User: The target is the cytotoxic translational repressor of a toxin-antitoxin stability system from Verrucomicrobiota.

Target sequence: MSDRRRHYESHLSSAAAAFVIGLPRCKQRLVLDLADQLAAHPFQVSDYRETDAAGRMVENLLCDGYLFSYWVDHASREVRITDIIKI

Starting minibinder: SEREELRAFYRKLLKFLKLIKRSKKGDEDVAERIEEEAKELEEIAEKSDRLDRYKDRIVEAAETAKDKDEFRKVLVEVLNEVEEELER

Co-folded model of the target and the binder:
């Protein structure tokens, strides 16, 4: 297997960023670290997928009680997080 | 297989929780969607006694919970137990 790793970055929508800002500082660090982990594994299988109103396939993954909704923009190498909720 | 059924139940339960968390008062389209997802969850649960017991807890909570938050807490408890089973 060639080492063709592509570095992906996480990107939080304004709604996701507002969620993070509303958390206690320790939880902010946890959630931002989880977002970075999503970008580190852009091809991972999520818990479920569904199509949004724009027709985009959105991944949904539960991490440490937080459900991340995101899609992978391979052209820009970004994991674009559109929603985070505390389950 | 039993593991595949447990995974299917987990995914449906997680979708169900997201719908409940994002539901807004008076949104009838979301309520209809919630009913559809609940029916699908029941169909999956019929496939094993273990899943049927989880379904029974959810149904009881739907009948006895005082509000949406109390119901959601039961769903989260079930979700965590299912996740632990999947990790065995």

Model: All structures and effects on binding here are a model's predictions, plausible estimates rather than measurements.

User: The binder's Lys66 sits in a loop, with no steady target contact. Would swapping the starting design for the Lys66Glu variant improve predicted binding?

Model: No, it's a lateral change. Glu66 also stays clear of the target, probably why reversing the charge matters little. The starting design remains the running best.

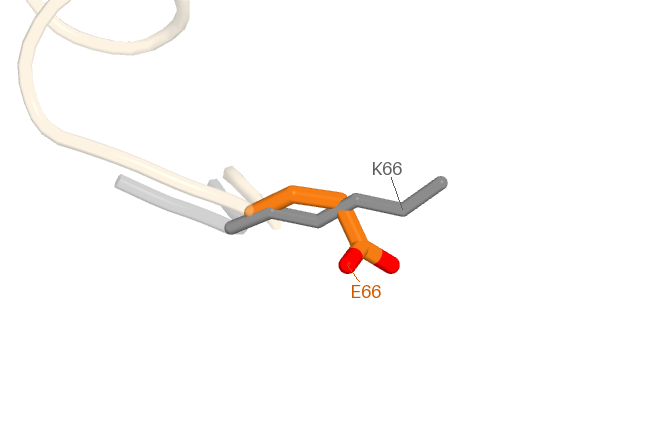
Lys66Glu, with the old side chain gray and the new one orange; target residues, blue in close-ups, are too distant to appear. These views use one predicted model apiece and draw its polar contacts as dashes; the description keeps to bonds found in a majority of the models.

User: Leu79, in the binder's helix 4, grazes target Leu62 and Ile87. How does Leu79Tyr alter the interaction?

Model: The predicted interaction is diminished. Tyr79 rests against both residues, and binder Lys15 and Arg22 gain polar contacts, but binder Arg72 loses its hydrogen bond to the target's Ile87 backbone. The ring may be too bulky here.

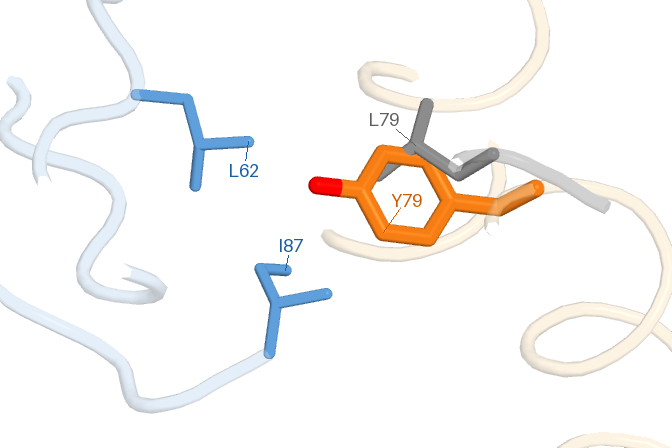
Leu79Tyr beside target Leu62 and Ile87.

User: Leu14, in the binder's helix 1, nestles against target Asp47, Tyr48, Leu62 and Leu67. Is binding enhanced by Leu14Gln?

Model: No, predicted binding is greatly diminished, and the binder can't be placed reliably. This largely hydrophobic patch probably needs a nonpolar partner, since burying an amide without hydrogen bonds is costly.

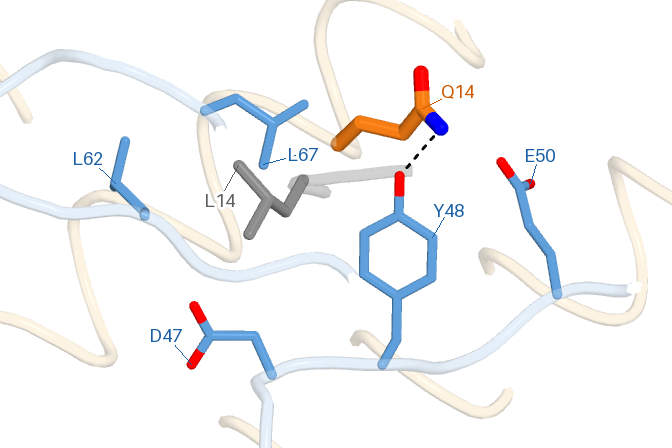
Leu14Gln with target Asp47, Tyr48, Glu50, Leu62 and Leu67.

User: Binder Lys18, in helix 1, forms a salt bridge with target Glu50, hydrogen-bonds to Asn60 and Ser69, and lies against Leu67 and Ile85. Claim: Lys18Trp binds better than the running best. Agree or disagree?

Model: Disagree; it's predicted to bind far worse. Trp18 keeps the hydrophobic contacts and hydrogen-bonds to target Asp83, but gives up lysine's polar network. Binder Lys15 picks up target Glu50, while binder Leu17 leaves target Ile87. The site seems to suit a slender chain with a positive tip.

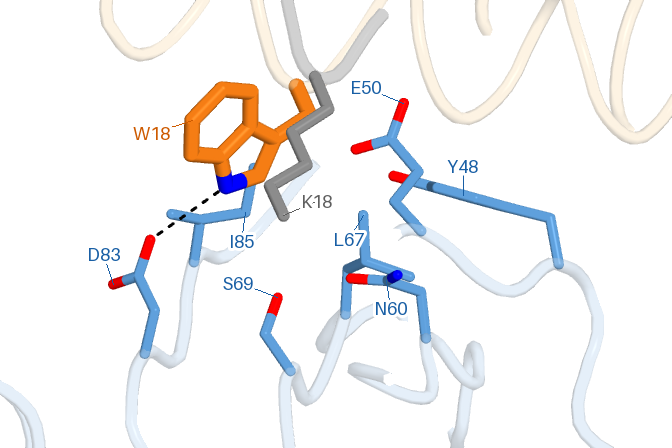
Lys18Trp among target residues including Glu50, Asn60, Ser69 and Asp83.

User: Back to binder Leu79, which skims target Leu62 and Ile87. If the binder carried Leu79Lys, would binding get stronger?

Model: No, predicted binding would stay about the same. Lys79 leans on target Leu62. Binder Arg72 loses its backbone hydrogen bond here too, so that loss alone doesn't explain the tyrosine result. A flexible chain may simply fit more easily than a ring.

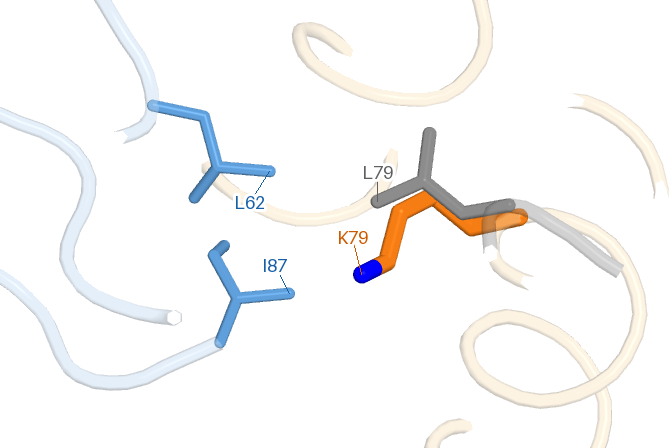
Leu79Lys near target Leu62 and Ile87.

User: In the binder's helix 1, Arg11 brushes target Asp47 and Tyr48, Lys15 rests on Tyr48, and Lys18 holds its network around Glu50. Would switching to Arg11Lys, Lys15Gln and Lys18Glu be an improvement?

Model: No, a large predicted setback, with no trustworthy binding arrangement. Glu18 would put negative charge beside target Glu50, a plausible cause, though the mutations aren't tested separately.

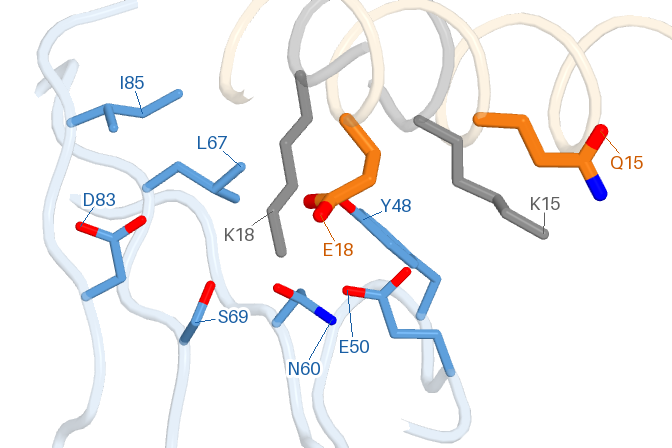
Lys18Glu and Lys15Gln with target residues including Tyr48, Glu50, Asn60 and Ser69.

User: Binder Lys18 pairs with target Glu50, and Arg72, in helix 4, bonds to the target's Ile87 backbone. What do Lys18Pro and Arg72Met do together?

Model: They diminish the modelled interaction. The binder shifts, with Pro18 against target Tyr48 and Met72 only grazing Ile87, and binder Arg22 loses its salt bridge to target Asp83. Neither replacement can donate the original hydrogen bonds, and proline may distort the helix, so either could be responsible.

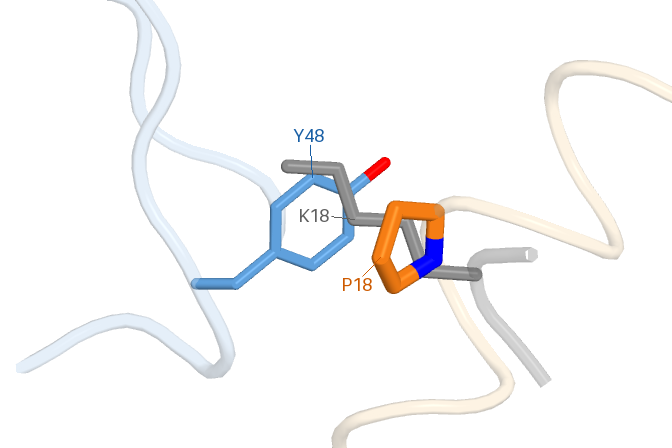
Lys18Pro near target Tyr48, with the old binder laid onto the new pose.

User: In helix 1, binder Tyr10 lightly touches target Asp47 and Leu62, while Arg22 pairs with target Asp83. Do Tyr10His and Arg22Tyr enhance binding?

Model: No, predicted binding drops sharply, and no dependable pose emerges. Losing the salt bridge could matter, as could the smaller, more polar ring at position 10; this variant can't distinguish them.

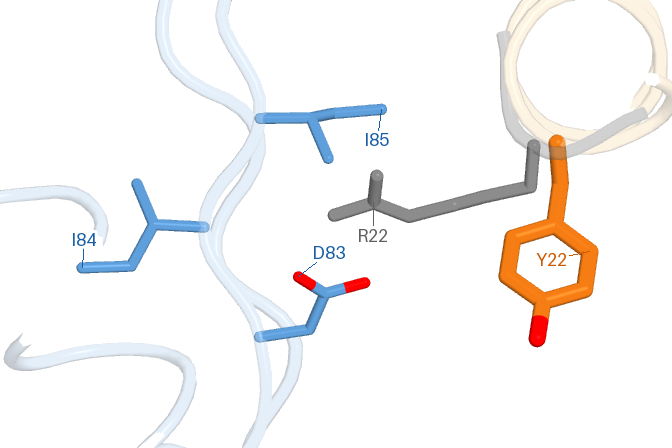
Arg22Tyr near target Asp83, Ile84 and Ile85, with the variant laid onto the earlier design's pose.

User: Binder Leu17, also in helix 1, sits against target Ile87. Claim: Leu17Lys is the better binder. Agree or disagree?

Model: Disagree; it's expected to bind far worse, and its position on the target is uncertain. A charged group probably makes a poor replacement for leucine against a hydrophobic isoleucine.

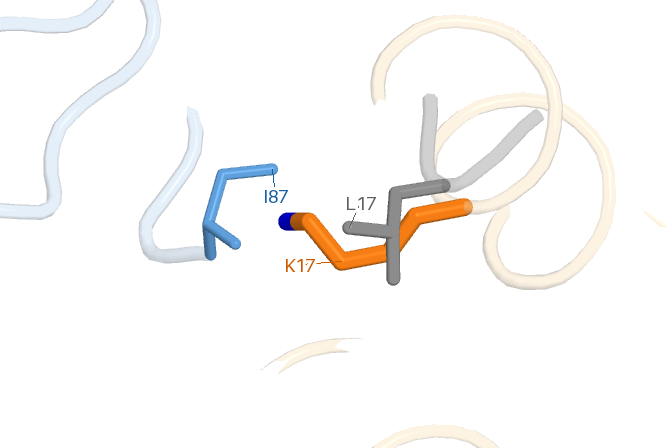
Leu17Lys near target Ile87, with the variant laid onto the earlier design's pose.

User: Binder Lys21, in helix 1, touches target Ile85 and bonds to the Lys86 backbone. Binder Arg22 pairs with target Asp83, and Glu35, in helix 2, has no lasting target contact. Would Lys21Val, Arg22Tyr and Glu35Asp strengthen binding?

Model: No, it's predicted to weaken instead. Val21 keeps only the contact with target Ile85, while Tyr22 lies against Ile85 and Asp83, hydrogen-bonding to the latter. Binder Arg72 moves its backbone bond from target Ile87 to Lys86. Asp35 stays off the target, though aspartate generally favors helices less than glutamate. The cause remains unclear.

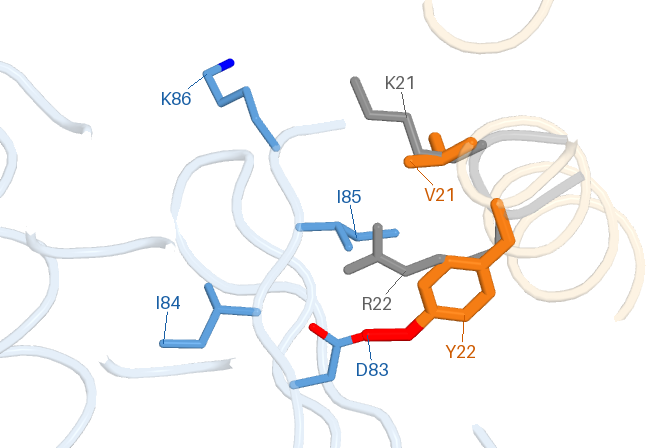
Arg22Tyr and Lys21Val with target Asp83, Ile84, Ile85 and Lys86.

User: Take Lys21Val and Arg22Tyr again, facing target Ile85 and Asp83, now with Glu83Arg. The binder's Glu83, in helix 4, has no steady target contact. Would this swap improve on the running best?

Model: Yes, a predicted improvement, and it becomes the running best. Val21 and Tyr22 make the same contacts as in the previous variant, and binder Arg83 just reaches target Leu62. The reversal points to adding Arg83, keeping Glu35, or both. Extra positive charge may suit this acidic target face.

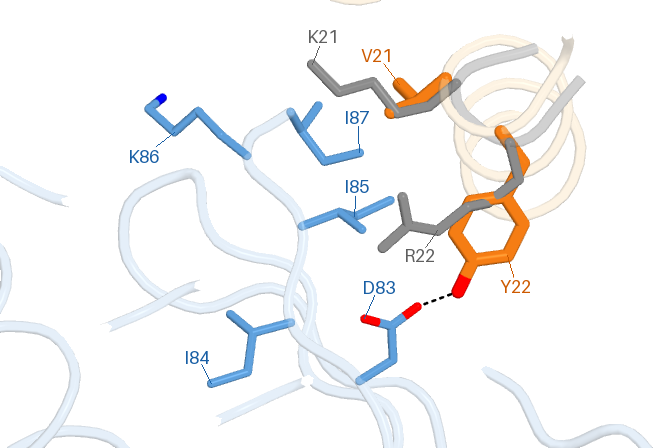
Arg22Tyr and Lys21Val with target Asp83 through Ile87.

User: Binder Lys25 in helix 1 and Glu37 in helix 2 lack steady target contacts, while Arg72 bonds to the target's Ile87 backbone. How do Lys25Gln, Glu37Tyr and Arg72Lys alter the interaction?

Model: It's diminished in the prediction. Gln25 and Tyr37 stay off the target, and Lys72 touches Ile87 without the hydrogen bond. A salt bridge in the running best, from binder Arg33 to target Glu50, also disappears. No single mutation can be blamed from this variant.

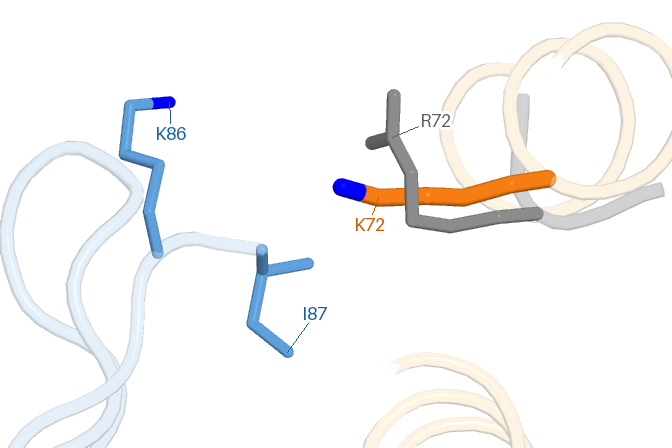
Arg72Lys beside target Lys86 and Ile87.

User: Neither Glu32 nor Glu37, in the binder's helix 2, steadily touches the target. Is binding enhanced by Glu32Ala with Glu37Tyr?

Model: No, predicted binding is diminished. Neither new residue engages the target, yet binder Arg33 again loses target Glu50, suggesting an indirect effect.

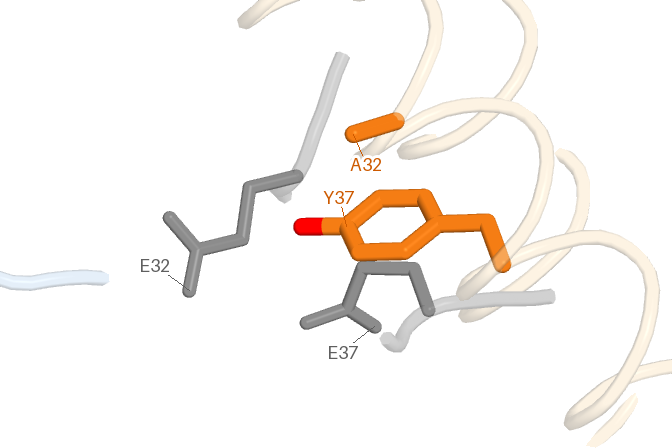
Glu37Tyr and Glu32Ala, with no target residue close enough to draw.

User: Claim: Glu37Tyr alone, at that same noncontacting binder position, beats the running best. Agree or disagree?

Model: Disagree; the model has it binding worse. Tyr37 grazes target Glu50 and binder Arg11 settles on target Tyr48, but the Arg33 salt bridge breaks again, so this mutation suffices for that loss. Glu37, a helical turn from Arg33, may hold it in position, or the ring may crowd it.

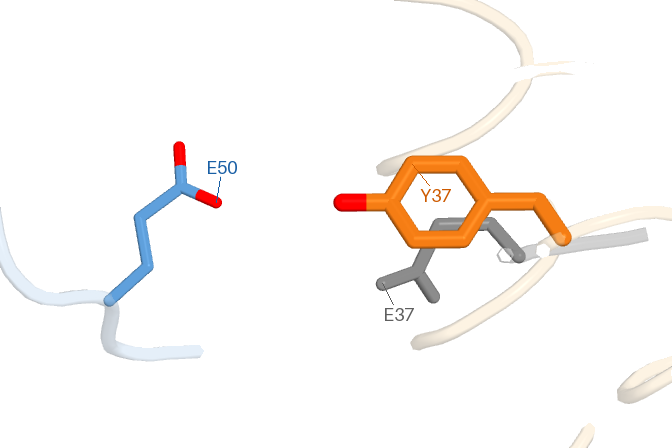
Glu37Tyr near target Glu50.

User: The binder's Arg50, in helix 3, makes no lasting target contact. Would Arg50Gln make binding stronger?

Model: No, predicted binding would stay about the same. Gln50 is likewise away from the interface, and a new contact between binder Arg11 and target Asp47 brings no clear benefit. The running best stands.

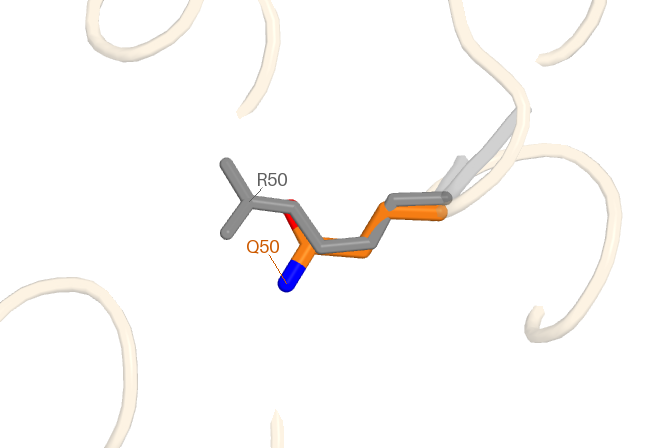
Arg50Gln, with no target residue within drawing range.

User: Val30, in the binder's helix 2, has no steady target contact either. Would trading the running best for Val30Ala be an improvement?

Model: Yes, a predicted improvement, and it's carried forward. Ala30 doesn't touch the target, but binder Arg11 now rests on target Tyr48, and binder Arg83 hydrogen-bonds to the target's Leu62 backbone. Alanine favors helices more than valine and may let the bundle settle differently.

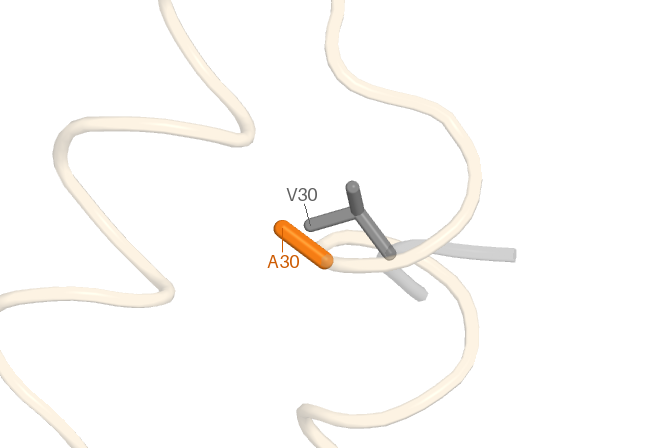
Val30Ala, with no target residue near enough to show.

User: Binder Lys12, in helix 1, doesn't steadily touch the target, and Arg72 bonds to the target's Ile87 backbone. How do Lys12Glu and Arg72Lys alter the interaction?

Model: The predicted interaction is enhanced, and both are kept. Lys72 retains the hydrogen bond and also packs against Ile87, which may help. Glu12 stays off the target, and binder Arg11 loses a bond to the target's Asp47 backbone. Neither mutation can take sole credit.

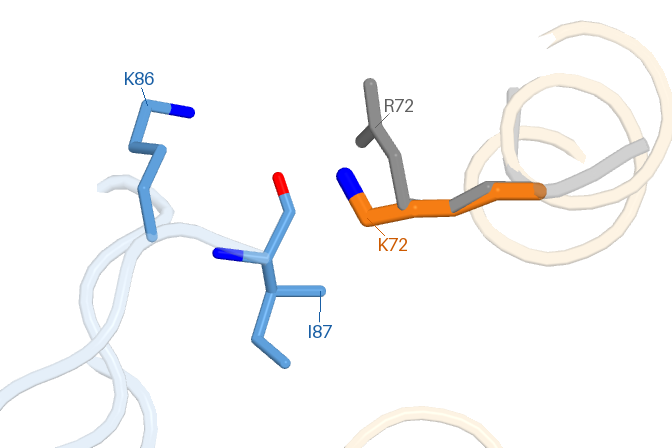
Arg72Lys next to target Lys86 and Ile87.

User: Which design is best overall, and what does this target want?

Model: That last variant, which carries Lys12Glu, Lys21Val, Arg22Tyr, Val30Ala, Arg72Lys and Glu83Arg. It's predicted to bind far better than the start, with a confidently modelled interface.

Final sequence: SEREELRAFYRELLKFLKLIVYSKKGDEDAAERIEEEAKELEEIAEKSDRLDRYKDRIVEAAETAKDKDEFKKVLVEVLNEVREELER

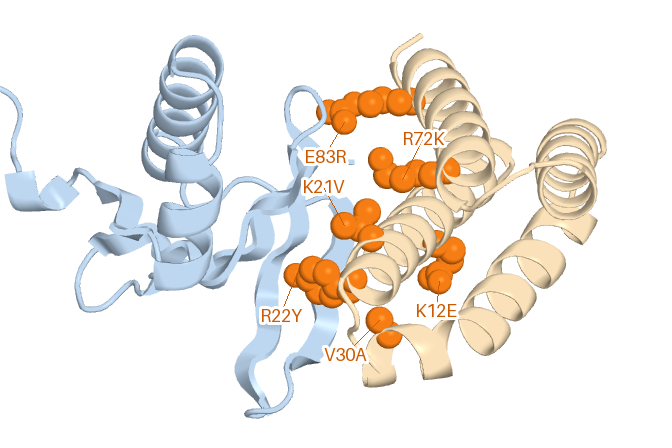
The final complex, with the target pale blue, the binder pale orange and side chains changed from the start as orange spheres.

The predictions favor a binder whose helix 1 lies across the target's strands. Hydrophobic Leu14 covers target Tyr48, Leu62 and Leu67, Leu17 meets Ile87, and the long, positive Lys18 reaches Glu50, Asn60 and Ser69. In the right combination, binder Val21 and Tyr22 suit target Ile85, with the tyrosine also bonding to Asp83.

Around that core, they favor binder Arg33 pairing with target Glu50, a small Ala30 nearby, and long basic residues at binder positions 72 and 83 bonding to the target's backbone. They disfavor polar replacements for the binder's Leu14 or Leu17, replacing its Lys18, and tyrosine at its positions 37 or 79.